The target was bacterial 7-cyano-7-deazaguanine synthase, with the sequence: MTPSEQVLEENRGYVSQFPKNKKVVMIVSGGLDSIATSARLMEEFDMEIFPLHIHRGQTNTNAEHNAVKFFTDYFQERYGKDKFHTPQMITVNVPPTEFKKDLLPYTKVKGHPMRDPVMHLLGVEYAVAVSQTSDQPVKTVYCAIVPEDYFPHSSLDGLRANTVSTCINMGDWDWQISSPNIDPFLSTPFGKKEEIAWCMERQIPIGKTISCNEASEKTNHLACGLCKSCFRRHTAFTNLGFEDPTEYYEKPHFEQFL

The starting binder was a nanobody, numbered sequentially along its chain: EVQLVESGGGLVQAGGSLRLSCAASGFSISRSHPYWYRQAPGKEREWVAAIYFRGSTSYADSVKGRFTISRDNSKNTVYLQMNSLKPEDTAVYYCNVDYIIEEGDYDTYWGQGTQVTVSS

Structure prediction before any mutation:
């Protein structure tokens, strides 16, 4: 039990648990992990999701937006509007535009500083807003961090520390920030291989999710078919024995990565 | 330079056990996501198990409770302990590693495979 987990246990009698009222805010990006996690939360864990989508200034912003709209309609039809609410869309650059390139260079090992915690705390603010109109408070924010994520701010320790900080700053120990994919109190580890297999078995159209960072006006908001992210996505499907369901702007060509 | 070398395969009777090893060289296994895959004759390759960078593990449904993936960073080696073996486990077993690189991405490496044959 880590120091943050000890603090949670001492102050509330548990480290992490699905909320009894089943209401959660979910950070949704339109990528595989967020879509698979949302579906699993509704189908396996009977959660009611209040999705938050943050336009944070990334190149593929419009492709992600289109994916979120598609999956909103799909999930509302499949699980109901009372299980997957219409997403709240906000625009908050993470990092701020003023800090990009010149002040906050991308670090390939660490990512943008504190990105995930900032997004999760925006989730807390949305949960407060939802609680104003809900018959029960919403105090759980989930994200789709998976076991493959290696940035320090995309870790279980980071989620626990952010939970403790939120509890203290909100004066309320019921707050939770976590991911069902990496939190052992919620579920067994659930990585990209499990996500793909789980969704394909249930015929969830994950070919419509966005993994390509180059998806823009130049690719008609489709996966480019040429970048390393597209290569990794393609091989993730084929290594599991599935035909790759992704629609590519260019016929995929990956020989440069072999 | 980079190599993954599997060993520990062989012939075993149903109900028996084997331990596969995958020795890595040219990179550190501790900065990676190791996997085991297998491929039976005439079938597509299938994923078997994963041990992630942070130490959690996952398994295909067909092997849960019988197989255990582990690693020893000091020996730069990944293991697959296979218990309660069935004839259906007969396959070539491959070590596969997604190595975390400084560019925030992975290089993917494959071993040559080791044959496991389970007789009835």

All structures and binding effects described here were computed, and none was measured.

The first candidate carried G104K in the binder's CDR3 and was predicted to leave binding about unchanged. The glycine backbone had formed hydrogen bonds with target K108 and Y150, whereas the lysine only grazed target Y150 and R232. Those bonds were therefore probably dispensable or compensated for. The starting design remained the parent.

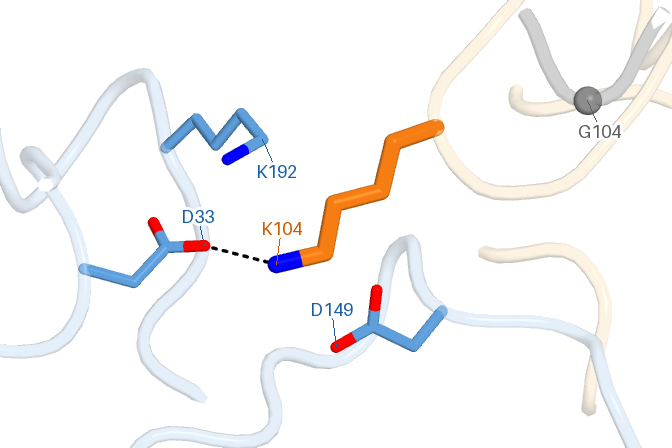
G104K near target D33, D149 and K192, with the old binder superimposed on the new pose, the old side chain in gray, the new one in orange and target residues in blue. Dashes in these pictures mark polar contacts in a single prediction; the text counts only contacts that most of the models share.

Y52F, in CDR2, was predicted to diminish binding. The parent's tyrosine lay against target P147 and E148 and formed a hydrogen bond with target E194. Phenylalanine keeps the ring but lacks the hydroxyl, and this candidate could not be placed reliably on the target. The hydroxyl thus appeared to help seat the ring in these polar surroundings.

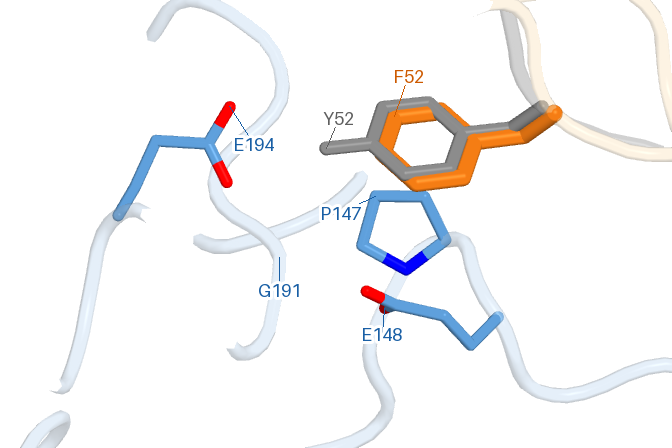
Y52F beside target P147, E148, G191 and E194.

A candidate combining S56H in CDR2 with D107N in CDR3 was far less likely to bind, by the model. Binder S56 had rested on target P189, and binder D107 had formed a salt bridge with target K228; no dependable pose remained after the mutations. Histidine may have crowded the proline, or neutral asparagine may have given up a useful attraction, but the effects could not be separated.

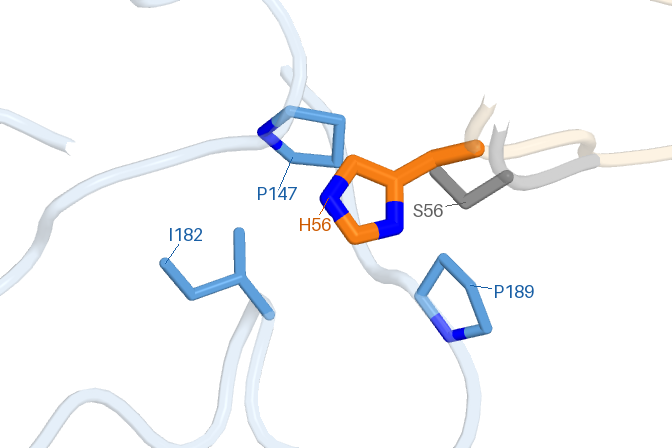
S56H with target P147, I182 and P189.

The CDR1 mutation P34M was predicted to stabilize the complex. Neither proline nor methionine touched the target consistently, and although binder framework residue E44 gained a contact with target G241, the contacts offered little explanation. Replacing proline may have relaxed the backbone between binder H33 and Y35, both of which met the target. This candidate became the parent.

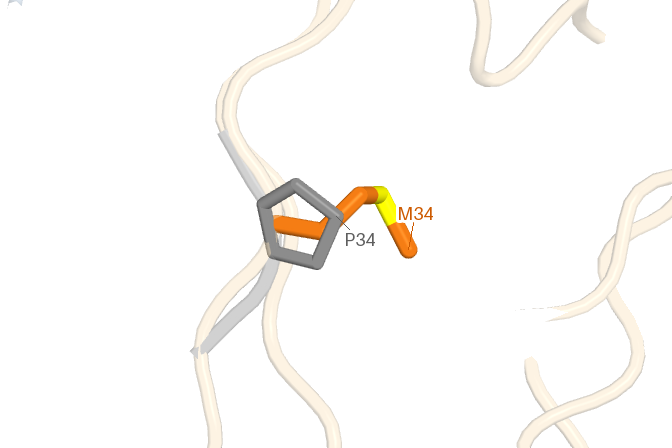
P34M, with no target residue near enough to be drawn.

Together, Y35R in CDR1 and Y52K in CDR2 were predicted to diminish binding sharply. Binder Y35 had packed against target K193, and binder Y52 against target P147 and E148, but their replacements yielded no trustworthy pose. Both mutations traded a flat ring for a flexible, positive chain, and the arginine may also have been repelled by target K193. Either could have caused the decline.

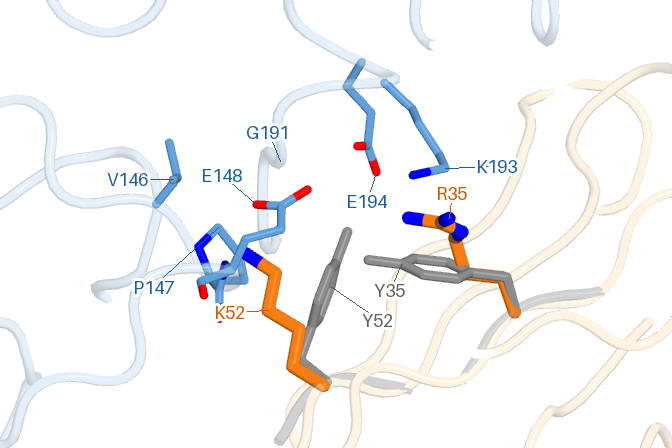
Y35R and Y52K superimposed on the earlier pose, among target P147, E148, K193 and E194.

Pairing S58D in CDR2 with I100L in CDR3 was predicted to destabilize the complex severely. In the parent, S58 formed a hydrogen bond with target E194 and I100 leaned on target Y150; the candidate's own placement was uncertain. Repulsion between the new aspartate and the target glutamate was a plausible cause, although the different branching of leucine could also have contributed.

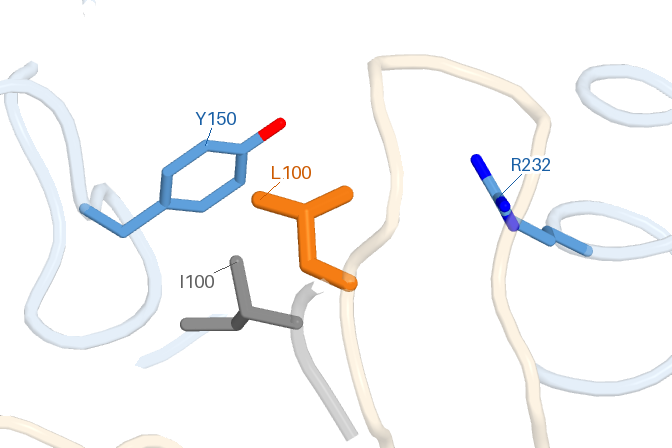
I100L superimposed on the earlier pose, beside target Y150 and R232.

With H33N in CDR1, the nanobody was more likely to bind, by the model. Histidine had both packed against target E148 and formed a hydrogen bond to its backbone. Asparagine kept the bond without the packing, while binder framework residue W47 gained a contact with target L240. The smaller polar side chain may have let the surfaces settle together more comfortably. H33N was carried forward alongside P34M.

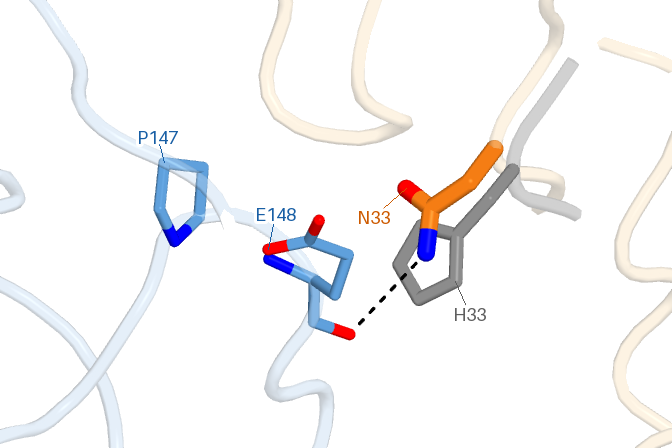
H33N next to target P147 and E148.

S58K in CDR2 and Y106W in CDR3 were jointly predicted to diminish binding greatly. The serine had touched target P189 and bonded to target E194, while the tyrosine had lain against target R232 and bonded to it through the backbone. No reliable arrangement emerged for the candidate. Lysine might in principle have paired with target E194, but both replacements were larger, and either may have fitted poorly.

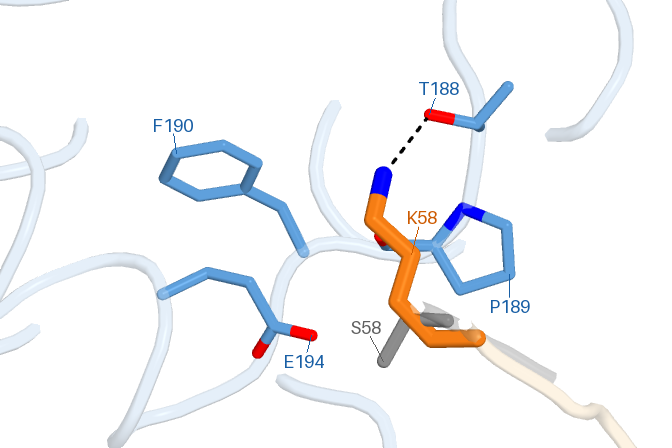
S58K among target T188, P189, F190 and E194.

By the model, F53Y in CDR2 left the nanobody about as likely to bind as before. Phenylalanine had contacted target D149 and Y150, and tyrosine retained the contact with Y150. Either ring seemed adequate there, with no evident benefit from the hydroxyl, and the parent kept F53.

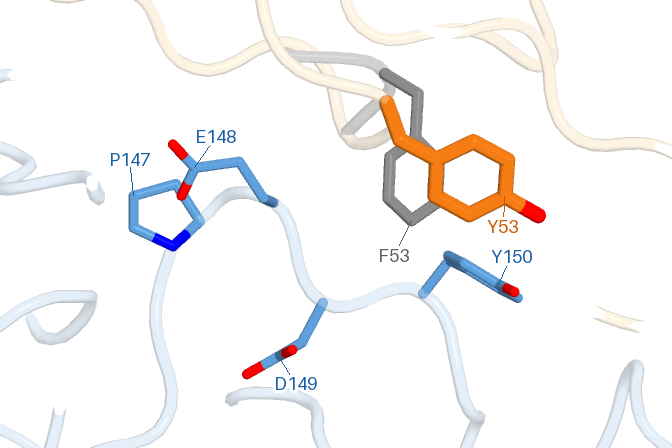
F53Y alongside target P147, E148, D149 and Y150.

The candidate bearing R54Y in CDR2 and E102T in CDR3 was predicted to destabilize the complex markedly. Arginine had bonded to the backbone of target D149 and F151 and packed against target Y150 and S155. Tyrosine kept the S155 contact but bonded to the backbone of Y150 instead. Binder E102 had lacked a consistent partner, and threonine merely brushed target V109. The framework also lost packing, as binder Y37, E44 and W47 parted from target K193, G241 and E194, respectively. An altered hold on the target loop may have shifted the whole binder, though neither mutation was tested alone.

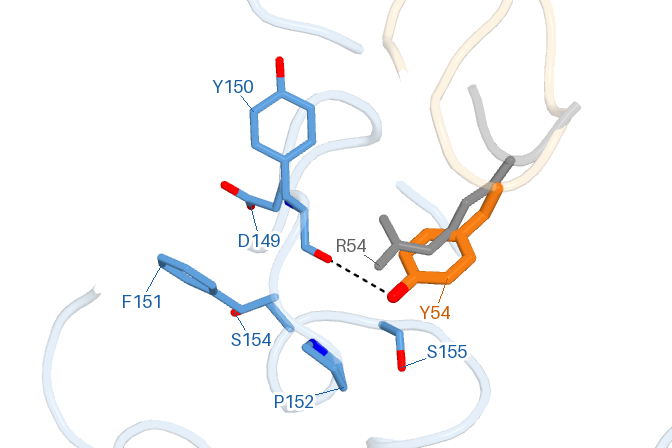
R54Y against target D149, Y150, F151 and S155.

D105N, in CDR3, was predicted to diminish binding. The aspartate had touched target V109 and formed salt bridges with target K228 and R232. Asparagine offered only a hydrogen bond to R232, and new packing between binder N33 and target E148 did not make up the difference. Because the side chains are similar in size, the result pointed to the value of negative charge beside these basic residues.

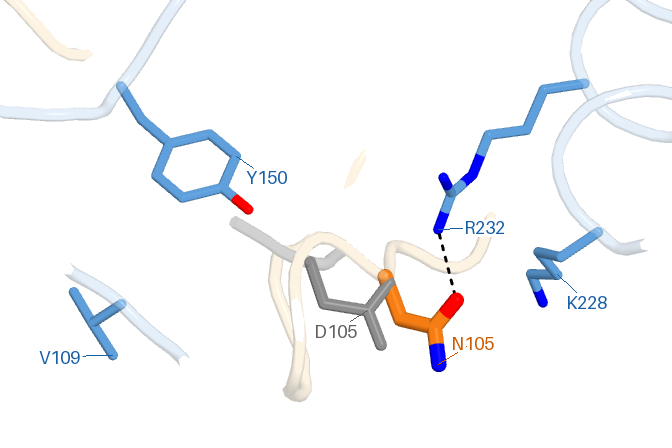
D105N with target V109, Y150, K228 and R232.

At the same position, D105T made the nanobody less likely to bind, by the model. Threonine replaced the salt bridges with glancing contacts to target K108 and K228, and the backbone of binder Y106 lost its hydrogen bond to target R232. A similar result from a differently shaped neutral residue strengthened the case for charge, and D105 was retained.

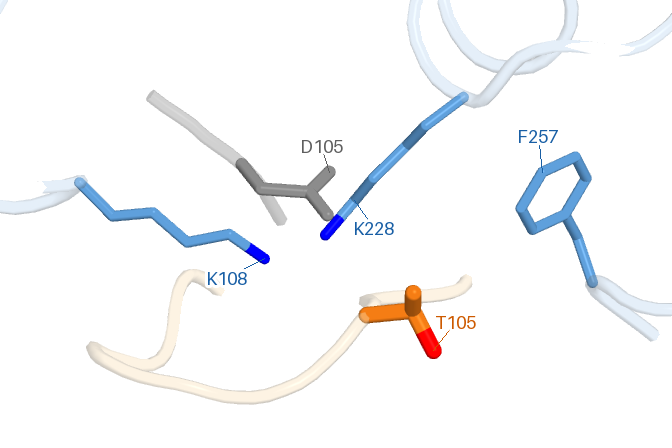
D105T near target K108, K228 and F257, with the old binder superimposed on the new pose.

Introducing R54N in CDR2 with I100A in CDR3 was predicted to diminish binding substantially. Both original residues had packed against target Y150, and the arginine had also bonded to the target backbone on either side of it. The candidate had no well-defined pose. Its shorter side chains probably could not reach this loop as well, but the share of each mutation remained unknown.

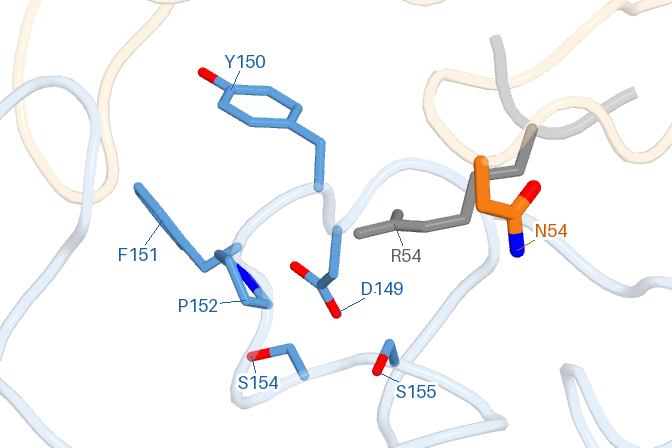
R54N with target D149, Y150, F151 and S155.

The CDR2 mutation S56P was predicted to destabilize the complex. Proline rested on target P189 just as serine had, so the contacts did not account for the result. Its constrained backbone and missing amide hydrogen may have suited the CDR2 loop poorly.

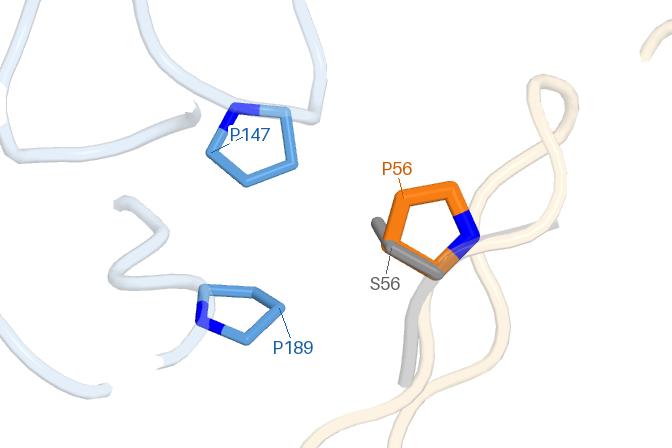
S56P beside target P147 and P189.

A candidate with Y106N in CDR3 was much less likely to bind, by the model. The tyrosine had packed against target R232 and made a backbone hydrogen bond to it, whereas the asparagine variant could not be positioned with confidence. Since asparagine could in principle make the same backbone bond, the loss of the ring was the likelier cause, whether through its packing or its support of the loop.

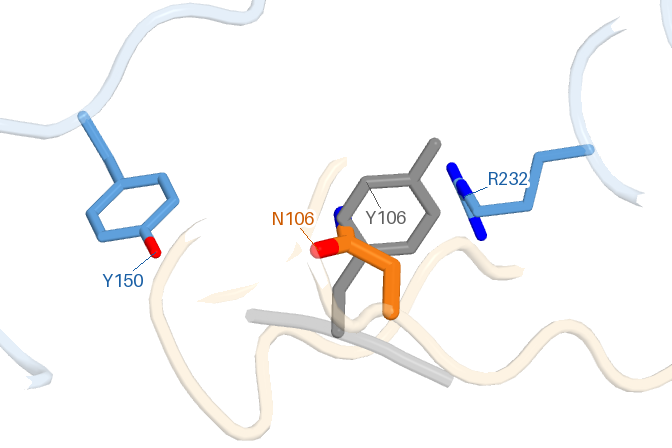
Y106N near target Y150 and R232.

Y99D and G104K, both in CDR3, were together predicted to boost binding. Binder Y99 had made no lasting contact, but the aspartate formed a salt bridge with target R232. Binder G104 had only skimmed target V109, Y150 and F151 in this parent, whereas the lysine's backbone bonded to target K108.

The rest of CDR3 changed partners as well. Binder D98 gained a salt bridge with target R232, while binder D105 lost its bridge to that arginine and binder Y106 its packing against it. Binder I100 left target Y150 and made a backbone bond to target K108, and binder I101 settled on target V109. Added negative charge near R232 was a plausible source of the gain. However, G104K had been neutral only in an earlier parent and Y99D was never tried alone, so the credit belonged to the pair. Both were carried forward.

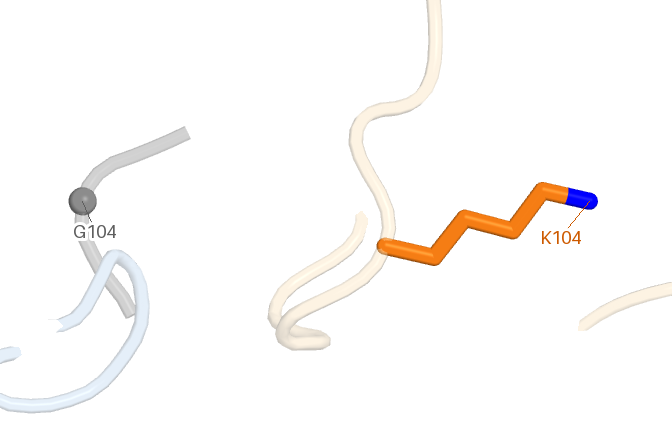
G104K with the old binder superimposed on the new pose and no target residue near enough to be drawn.

N33L, in CDR1, was predicted to destabilize the complex strongly. Asparagine had formed a hydrogen bond with the backbone of target E148, and with leucine no credible pose was found. Leucine is of similar size but has no polar group in its side chain. Since histidine had made the same bond, this position appeared to need a hydrogen-bonding residue, and N33 was kept.

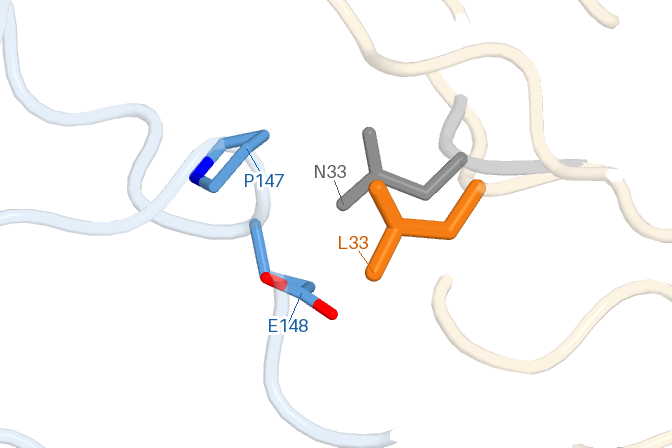
N33L next to target P147 and E148.

The best design overall carried H33N, P34M, Y99D and G104K. By the model, it was far more likely to bind than the starting nanobody, and its interface was predicted with confidence. Its sequence was: EVQLVESGGGLVQAGGSLRLSCAASGFSISRSNMYWYRQAPGKEREWVAAIYFRGSTSYADSVKGRFTISRDNSKNTVYLQMNSLKPEDTAVYYCNVDDIIEEKDYDTYWGQGTQVTVSS

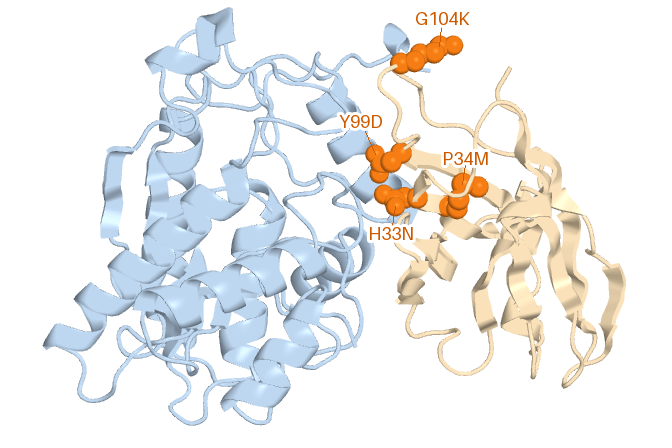
The whole final complex, with the target in pale blue, the binder in pale orange and the side chains that differ from the start as orange spheres.

Taken together, the predictions favored a binder that met the target loop from P147 to S155 with hydrogen bonds and aromatic rings. Binder position 33 did best with a compact polar side chain, asparagine, directed at the backbone of target E148. Position 52 preferred tyrosine to phenylalanine, although its bond to target E194 did not persist in later models, while position 53 accepted either ring. The long side chain of binder R54 supplied further bonds to the target backbone. Nearby, binder Y35, Y37 and W47 packed around target K193, and the small serines at 56 and 58 met target P189 and E194. The evidence for binder Y35, R54 and S58 came only from contacts and paired mutations, and Y37 and W47 were never varied.

Against the basic target residues K108, K228 and R232, the predictions favored an acidic CDR3, with salt bridges from binder D98, D99, D105 and D107. Lysine was accommodated at binder position 104, where it bonded through its backbone. The single mutations argued against leucine at binder position 33, proline at 34 or 56, a neutral residue at 105 and loss of the ring at 106, with the latter two positions tested before CDR3 changed partners. Less directly, the paired mutations argued against exchanging the tyrosines at 35 and 52 for basic residues, replacing R54, neutralizing D107, or putting bulky or charged side chains at 56 and 58.